Tuning a minibinder against a DUF1190 protein

The target is a DUF1190 domain-containing protein from Pseudomonadota: MKLMKFLVGMPAAFLVLGSGGANAGEEAGAIVCINDKWDEKELEKGHKLVDYAGRCVDVPDDQAASKSSEECVGKYEYMPDQSYKGSGTCVITFMGDKTGDKLNSAWQEGSDLKAFPYQYTGGTGKYKGAKGGGTYFYENLTDTLSGGRFKGKLELSD

The starting binder has 81 residues: MAKKKASKEQKAKFESFREDGLIALKYLLDDIKNPDVRKLLKKAFKFLKTVTVKELDKLWKMGMKVVDKVDKAIKEEAKAK

The site is a stretch of target strands bordered by loops. It combines hydrophobic residues, including the target's Ile34, Val57, Val59, Met95 and Leu141, with charged ones such as its Arg55, Lys67 and Glu139. The binder meets it mainly through helices 1 and 3.

All structures and outcomes here are model predictions, and none comes from an experiment. Each design is made from the current lead, initially the starting binder, and compared with it. Residues belong to the binder unless marked as the target's.

What does Y27E+D31H do to helix 1? Result: The design is less likely to bind, by the model. Tyr27 originally lies against target Val59, Asp61 and Gln63, while Asp31 forms a salt bridge with target Lys67. The model cannot place the variant reliably, and losing either the aromatic ring or the charge pair could be responsible.

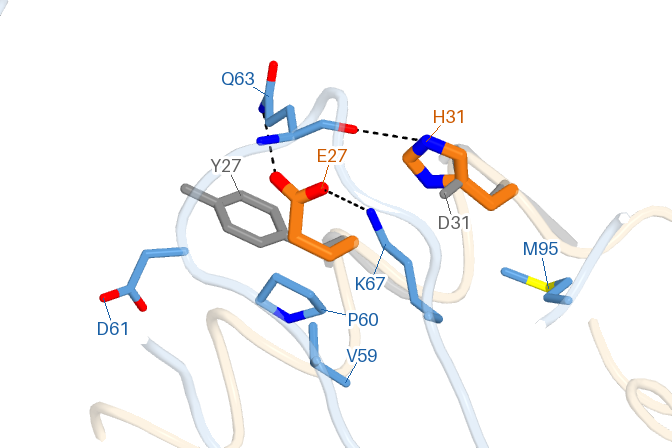
Y27E+D31H near target Val59, Asp61, Gln63 and Lys67, with old side chains gray, new ones orange and target residues blue. Throughout, dashed lines are the polar contacts of just the one model drawn; the discussion ignores those that don't recur across predictions.

How does D71V+K81Q fare? Result: The model rates it more likely to bind, and it becomes the current lead. On helix 3, Asp71 has a salt bridge to target Arg55 and a hydrogen bond to target Ser69. Val71 gives up those bonds but rests against the same residues, so nonpolar packing may serve well here. At the tail, Gln81 touches target Lys98, where Lys81 has no lasting partner. This design alone cannot divide the credit.

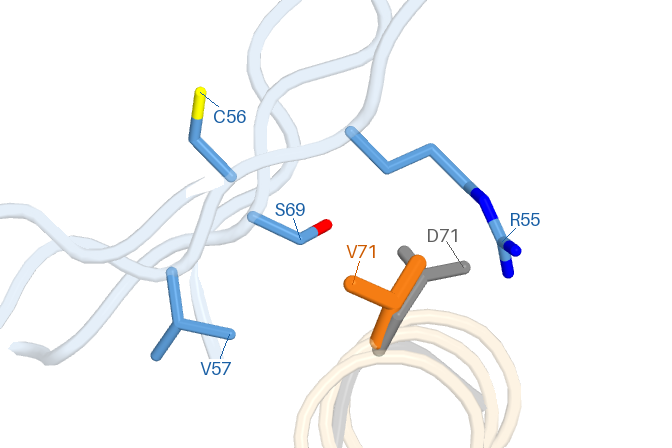
D71V beside target Arg55, Val57 and Ser69.

What happens with I74S, further along helix 3? Result: Binding becomes far less likely, by the model. Ile74 nestles among target Ser68, Ser69, Thr93 and Met95. Serine hydrogen-bonds to target Ser69 and still touches target Met95, but the new bond apparently cannot replace the lost hydrophobic bulk.

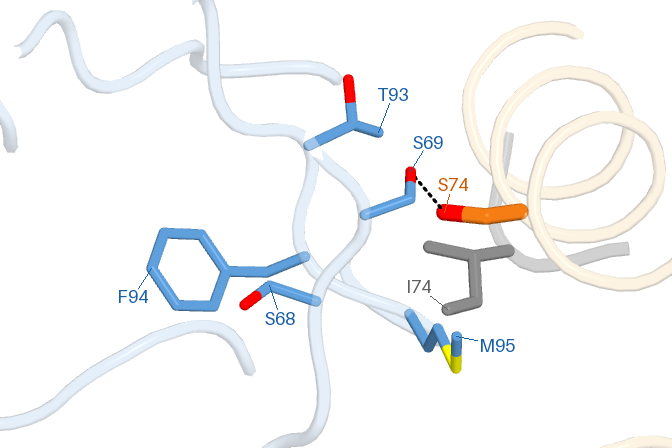
I74S among target Ser68, Ser69, Thr93 and Met95.

What about K4S+D31M? Result: The model finds this pair far less likely to bind and settles on no dependable arrangement. Lys4, in the opening loop, has no regular target partner, whereas methionine cannot keep Asp31's salt bridge to target Lys67. That makes D31M the stronger suspect, though it is not tested alone.

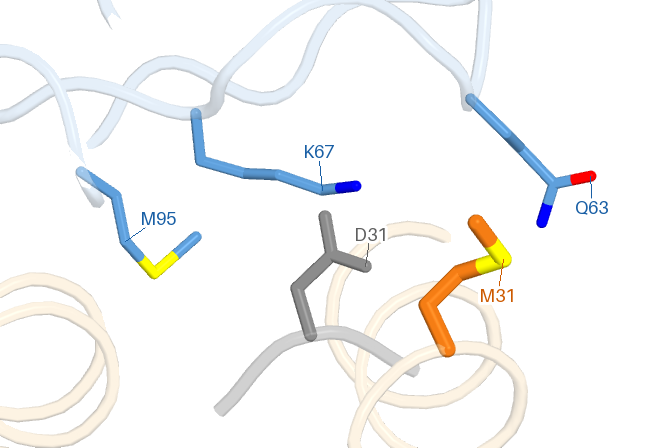
D31M overlaid on the earlier pose, near target Gln63, Lys67 and Met95.

How does helix 1 respond to K13D+D31E? Result: The variant is far less likely to bind, by the model, and its placement is uncertain. Lys13 pairs with target Glu139, so an aspartate there would probably be repelled. Glu31 keeps its negative charge, but its extra length may suit target Lys67 poorly. Either mutation could contribute.

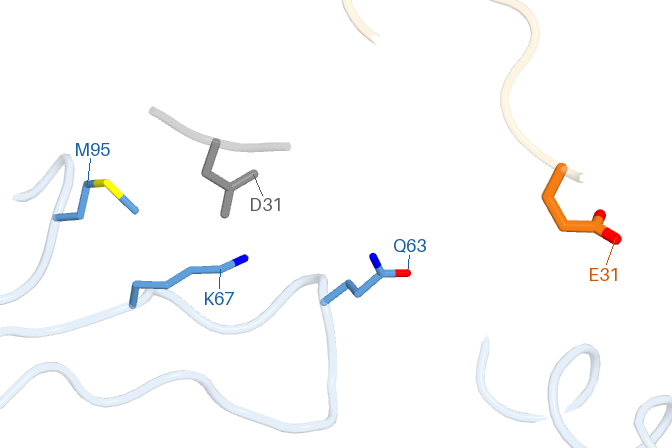
D31E overlaid on the earlier pose, near target Gln63, Lys67 and Met95.

What does V67W do in helix 3? Result: Predicted binding is far less likely. Val67 sits against target Ile34, and the tryptophan variant has no reliable docked position. Its large rings may simply not fit between the helix and the target's strands.

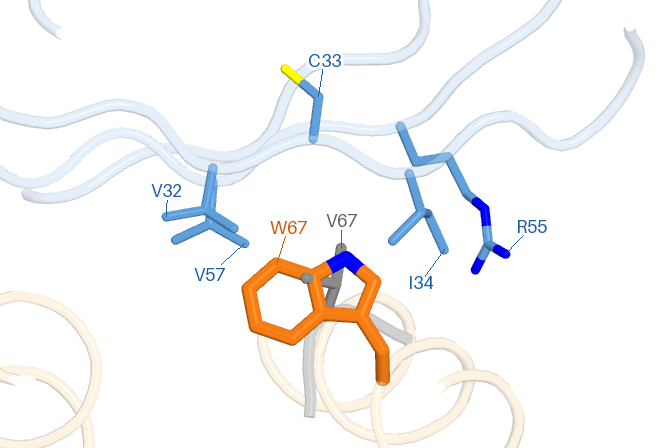
V67W beside target Val32, Ile34, Arg55 and Val57.

What if the mutation is I74R? Result: By the model, the design is far less likely to bind. A long, charged side chain replaces the compact isoleucine next to target Thr93 and Met95. No trustworthy complex emerges, so a mismatch in size and polarity remains an inference.

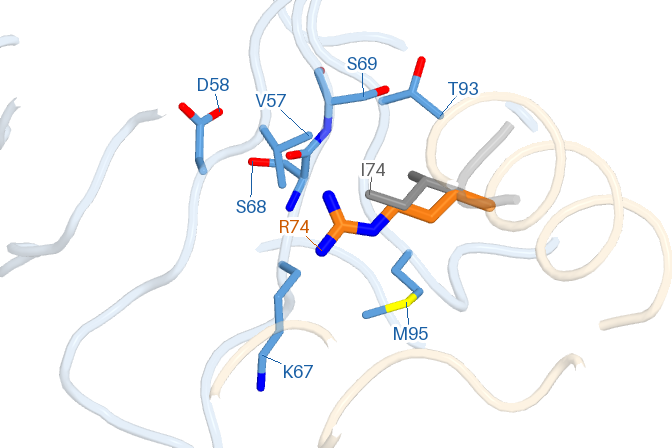
I74R overlaid on the earlier pose, near target Lys67, Ser69, Thr93 and Met95.

How does F17S+A78F compare? Result: It comes out far less likely to bind, with no well-defined position in the model. On helix 1, Phe17 covers target Leu141 and Gly147, a surface serine is probably too small to span. Ala78, on helix 3, only grazes the target around its Thr93 and Asp97, where phenylalanine might cause crowding. These effects cannot be separated.

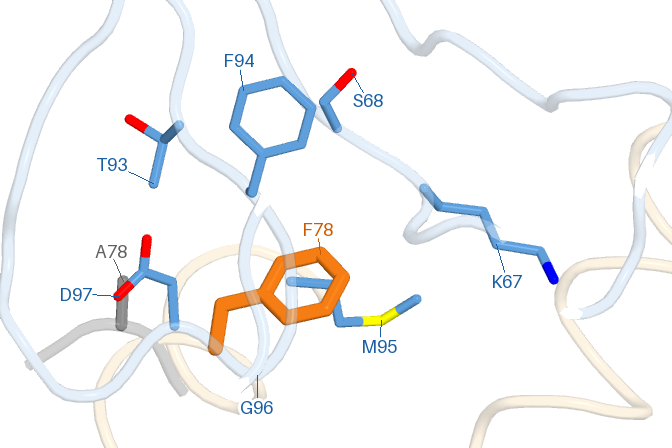
A78F overlaid on the earlier pose, near target Thr93, Phe94, Met95 and Asp97.

What does K4L do alone? Result: This design is more likely to bind, by the model, and takes over as the current lead. Neither lysine nor leucine holds a contact with the target. Elsewhere, Trp60 gains packing against target Leu145 and loses its hydrogen bond to target Thr144, but the contacts do not clearly explain the gain.

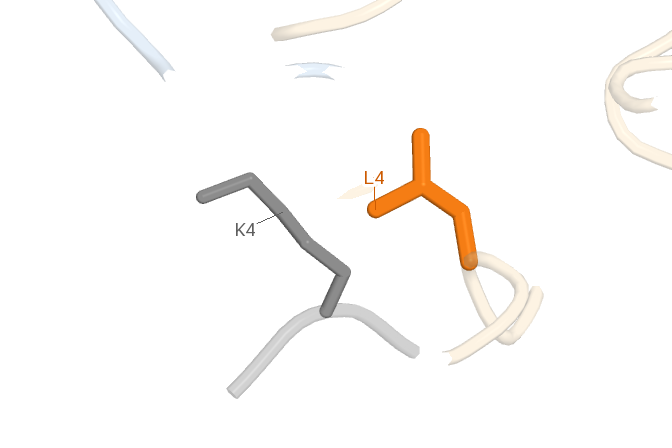
K4L with the old binder overlaid on the new pose, and no target residue close enough to draw.

What comes of E19I+I74T? Result: The model judges binding far less likely. Position 19, on helix 1, has no consistent target contact in either form. Thr74 hydrogen-bonds to target Ser69 and still meets target Thr93 and Met95, but loses target Ser68. As with serine, a smaller, more polar residue at 74 is the probable cause, although E19I may contribute.

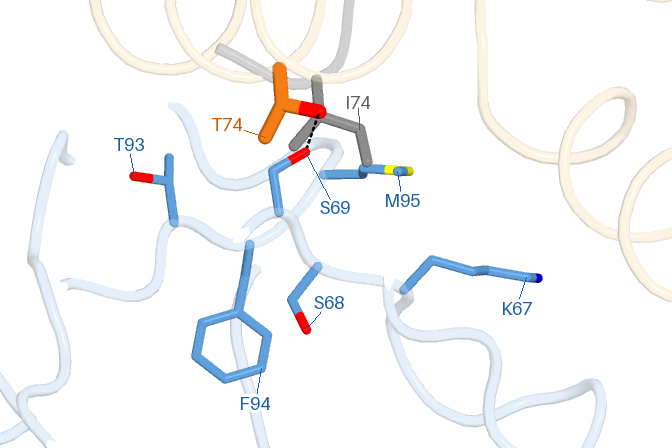
I74T among target Ser68, Ser69, Thr93 and Met95.

What is the effect of M64K on helix 3? Result: Binding is about as likely as before, by the model, and the current lead stays. Met64 leans on target Ile34, while Lys64 puts a positive charge near target Arg55. Trp60 also regains its hydrogen bond to target Thr144, which may help offset the expected repulsion.

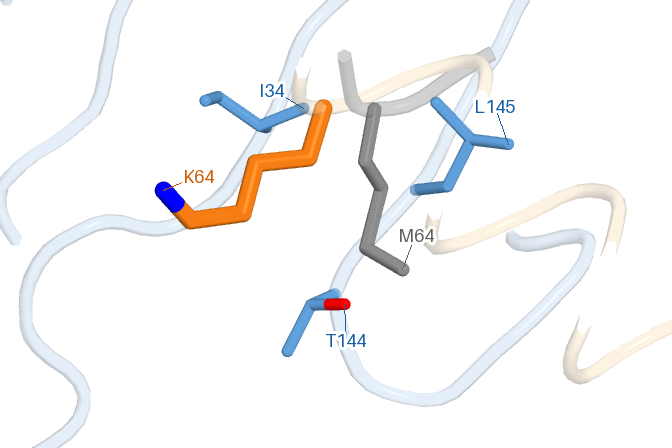
M64K near target Ile34, Thr144 and Leu145.

And D30A, on helix 1? Result: The model makes it more likely to bind, so it is the new current lead. Asp30 hydrogen-bonds to target Gln63, which alanine only brushes. That bond appears dispensable. The contacts do not account for the improvement, though alanine's preference for helices might.

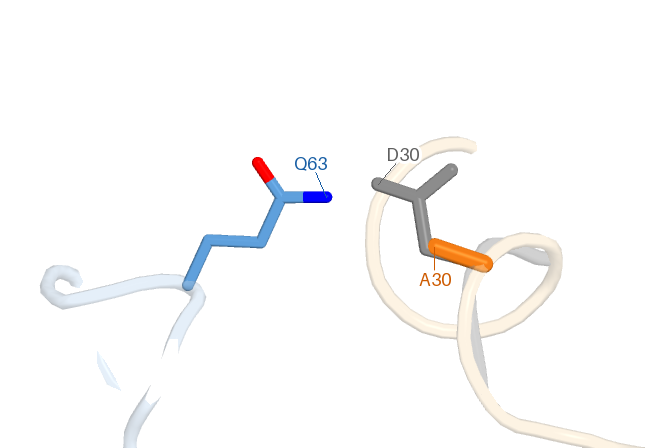
D30A beside target Gln63.

Where does L28M+A30S take the binder? Result: It becomes far less likely to bind, by the model. Leu28 fits against target Val57, Val59 and Lys67, and of these methionine keeps only target Val59. Ser30 skims target Lys67 instead of target Gln63. Losing leucine's branched shape is a plausible cause, but serine could also weaken the helix.

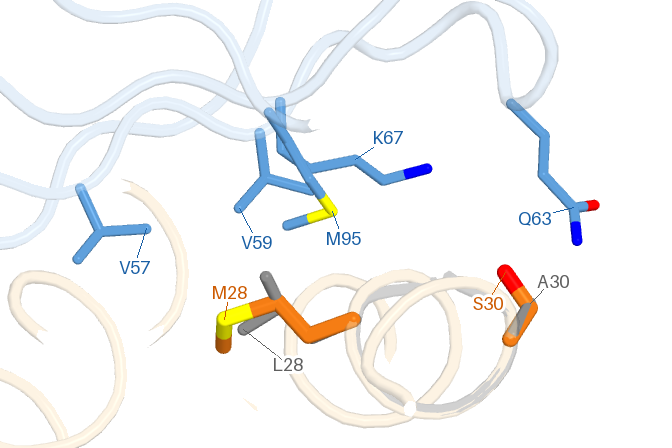
L28M+A30S near target Val57, Val59, Gln63 and Lys67.

How does helix 3 respond to W60Q+K75N? Result: Binding is more likely in the model, and both mutations join the current lead. Trp60 lies against target Leu141, Thr142 and Leu145, whereas Gln60 hydrogen-bonds to target Thr142 and Thr144. Asn75 exchanges lysine's salt bridge with target Glu71 for a hydrogen bond to target Ser69. Amides seem to suit these hydroxyl-bearing partners, though neither mutation is isolated. Meanwhile, Phe17 gains contact with target Val32 and Gly147, and Asp20 forms a salt bridge with target Arg149.

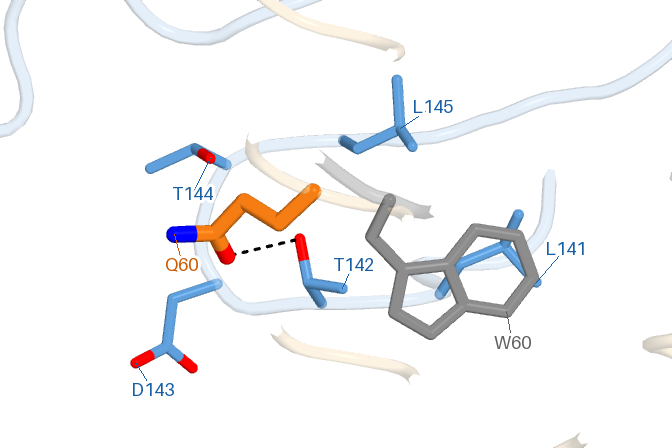
W60Q beside target Leu141, Thr142, Thr144 and Leu145.

What does I74R do in this new background? Result: Once again, the model finds it far less likely to bind. Arginine hydrogen-bonds to target Ser69 and Thr93 and lies along target Phe94 and Met95. However, isoleucine's contact with target Ser68 disappears, Ile32 leaves target Met95, and Asn75 loses its bond to target Ser69. Accommodating arginine appears to disturb its neighbors.

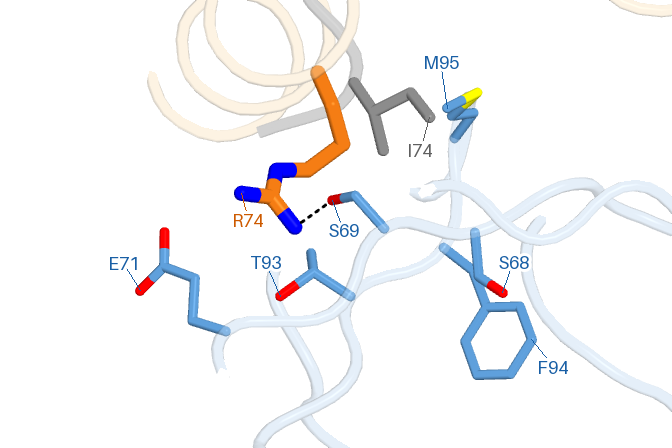
I74R among target Ser69, Thr93, Phe94 and Met95.

What about I74G+E77D? Result: This pair is less likely to bind, by the model. Glycine scarcely reaches target Thr93 and Met95, which isoleucine covers. Asp77, a turn further along the helix, hydrogen-bonds to the backbone of target Gly96, which Glu77 only grazes. That bond may soften the loss of isoleucine, but the mutations are not tested separately.

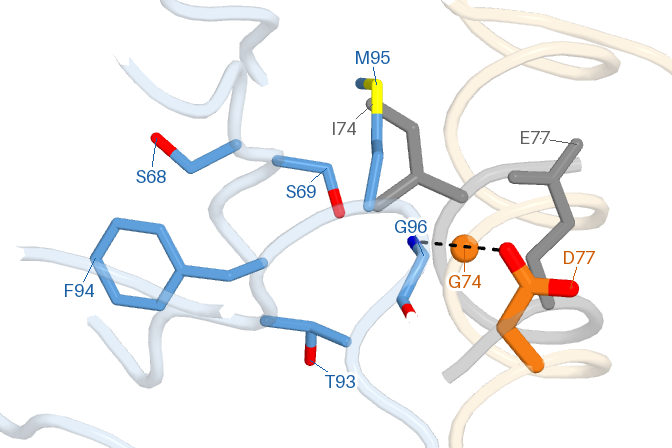
I74G+E77D near target Ser69, Thr93, Met95 and Gly96.

How does L56V fare on helix 3? Result: The predicted likelihood of binding is essentially unchanged, and the current lead remains. Leu56 lightly touches target Leu141 and Thr142, and valine settles against the latter. This peripheral position seems to accept either hydrophobic side chain.

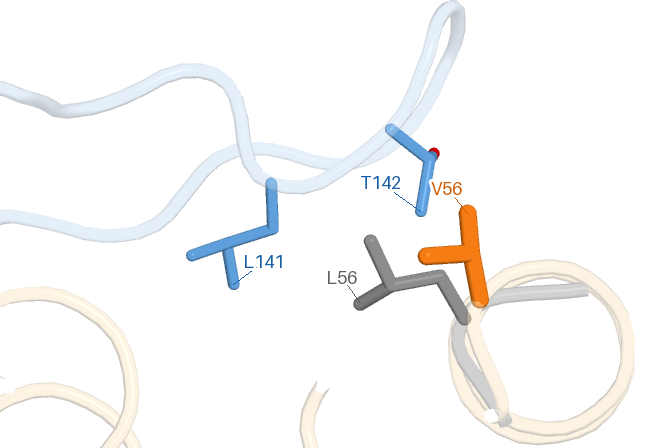
L56V beside target Leu141 and Thr142.

What happens with V67F? Result: The design is far less likely to bind, according to the model. Valine rests on target Ile34, while phenylalanine also spreads over target Val32, Cys33, Arg55, Cys56 and Val57. Yet packing is lost between Leu28 and target Val57, Met64 and target Thr144, and Asp68 and target Arg55. Together with V67W, this suggests that a large ring displaces the surrounding interface.

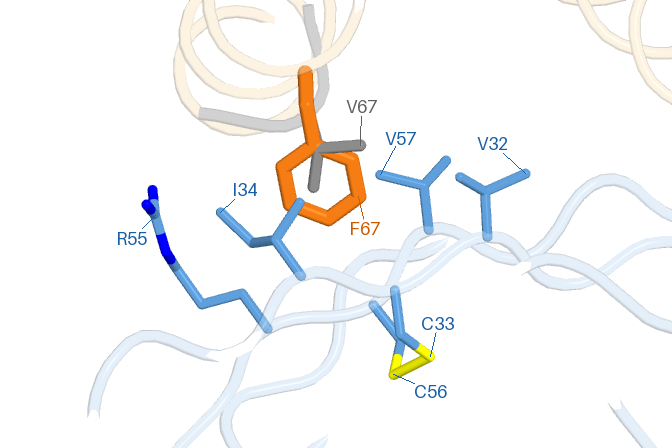
V67F among target Val32, Ile34, Arg55 and Val57.

What does the reversion Q81K do? Result: The model sees it as about equally likely to bind, so the current lead keeps Gln81. Glutamine rests against target Lys98, which lysine hardly reaches. This contact seems to matter little, pointing to D71V as the likelier source of the earlier paired gain.

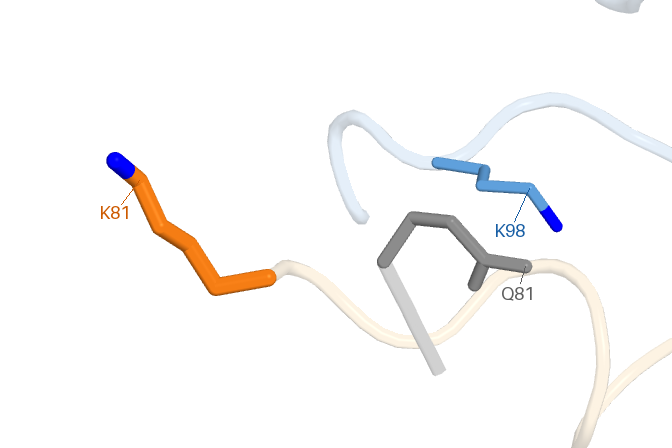
Q81K beside target Lys98.

The best design overall carries K4L+D30A+W60Q+D71V+K75N+K81Q. By the model, it is far more likely to bind than the starting binder, and its interface is confidently predicted.

Its sequence is: MAKLKASKEQKAKFESFREDGLIALKYLLADIKNPDVRKLLKKAFKFLKTVTVKELDKLQKMGMKVVDKVVKAINEEAKAQ

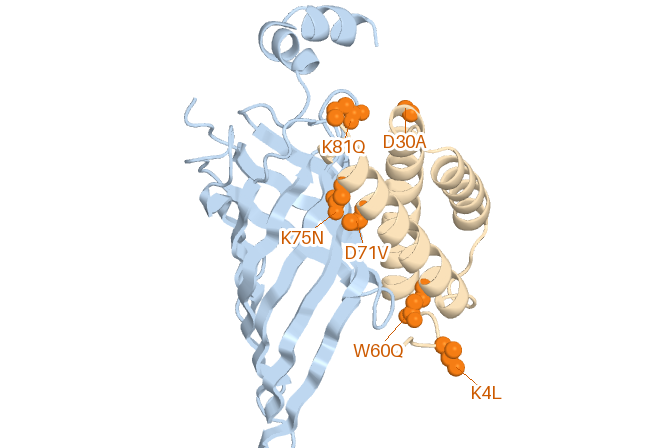
The final complex, with the target pale blue, the binder pale orange and side chains that differ from the start as orange spheres.

So what does this target want? The predictions favor hydrophobic side chains of closely matched size. The clearest cases are isoleucine at 74, against target Thr93 and Met95, and a compact valine at 67, against target Ile34. Paired mutations give less direct support for aromatic Phe17 and Tyr27 and branched Leu28 and Val71.

Around that core, the predictions favor keeping Lys13 opposite target Glu139 and Asp31 opposite target Lys67, with amides at 60 and 75 facing the target's threonines and serine, though this evidence also comes from pairs. Leu4 and Ala30 help for reasons the contacts leave open, while positions 56, 64 and 81 tolerate the alternatives tried. The changes to avoid, by the model, are large rings at 67 and polar, charged or missing side chains at 74, even when they bring new contacts or hydrogen bonds.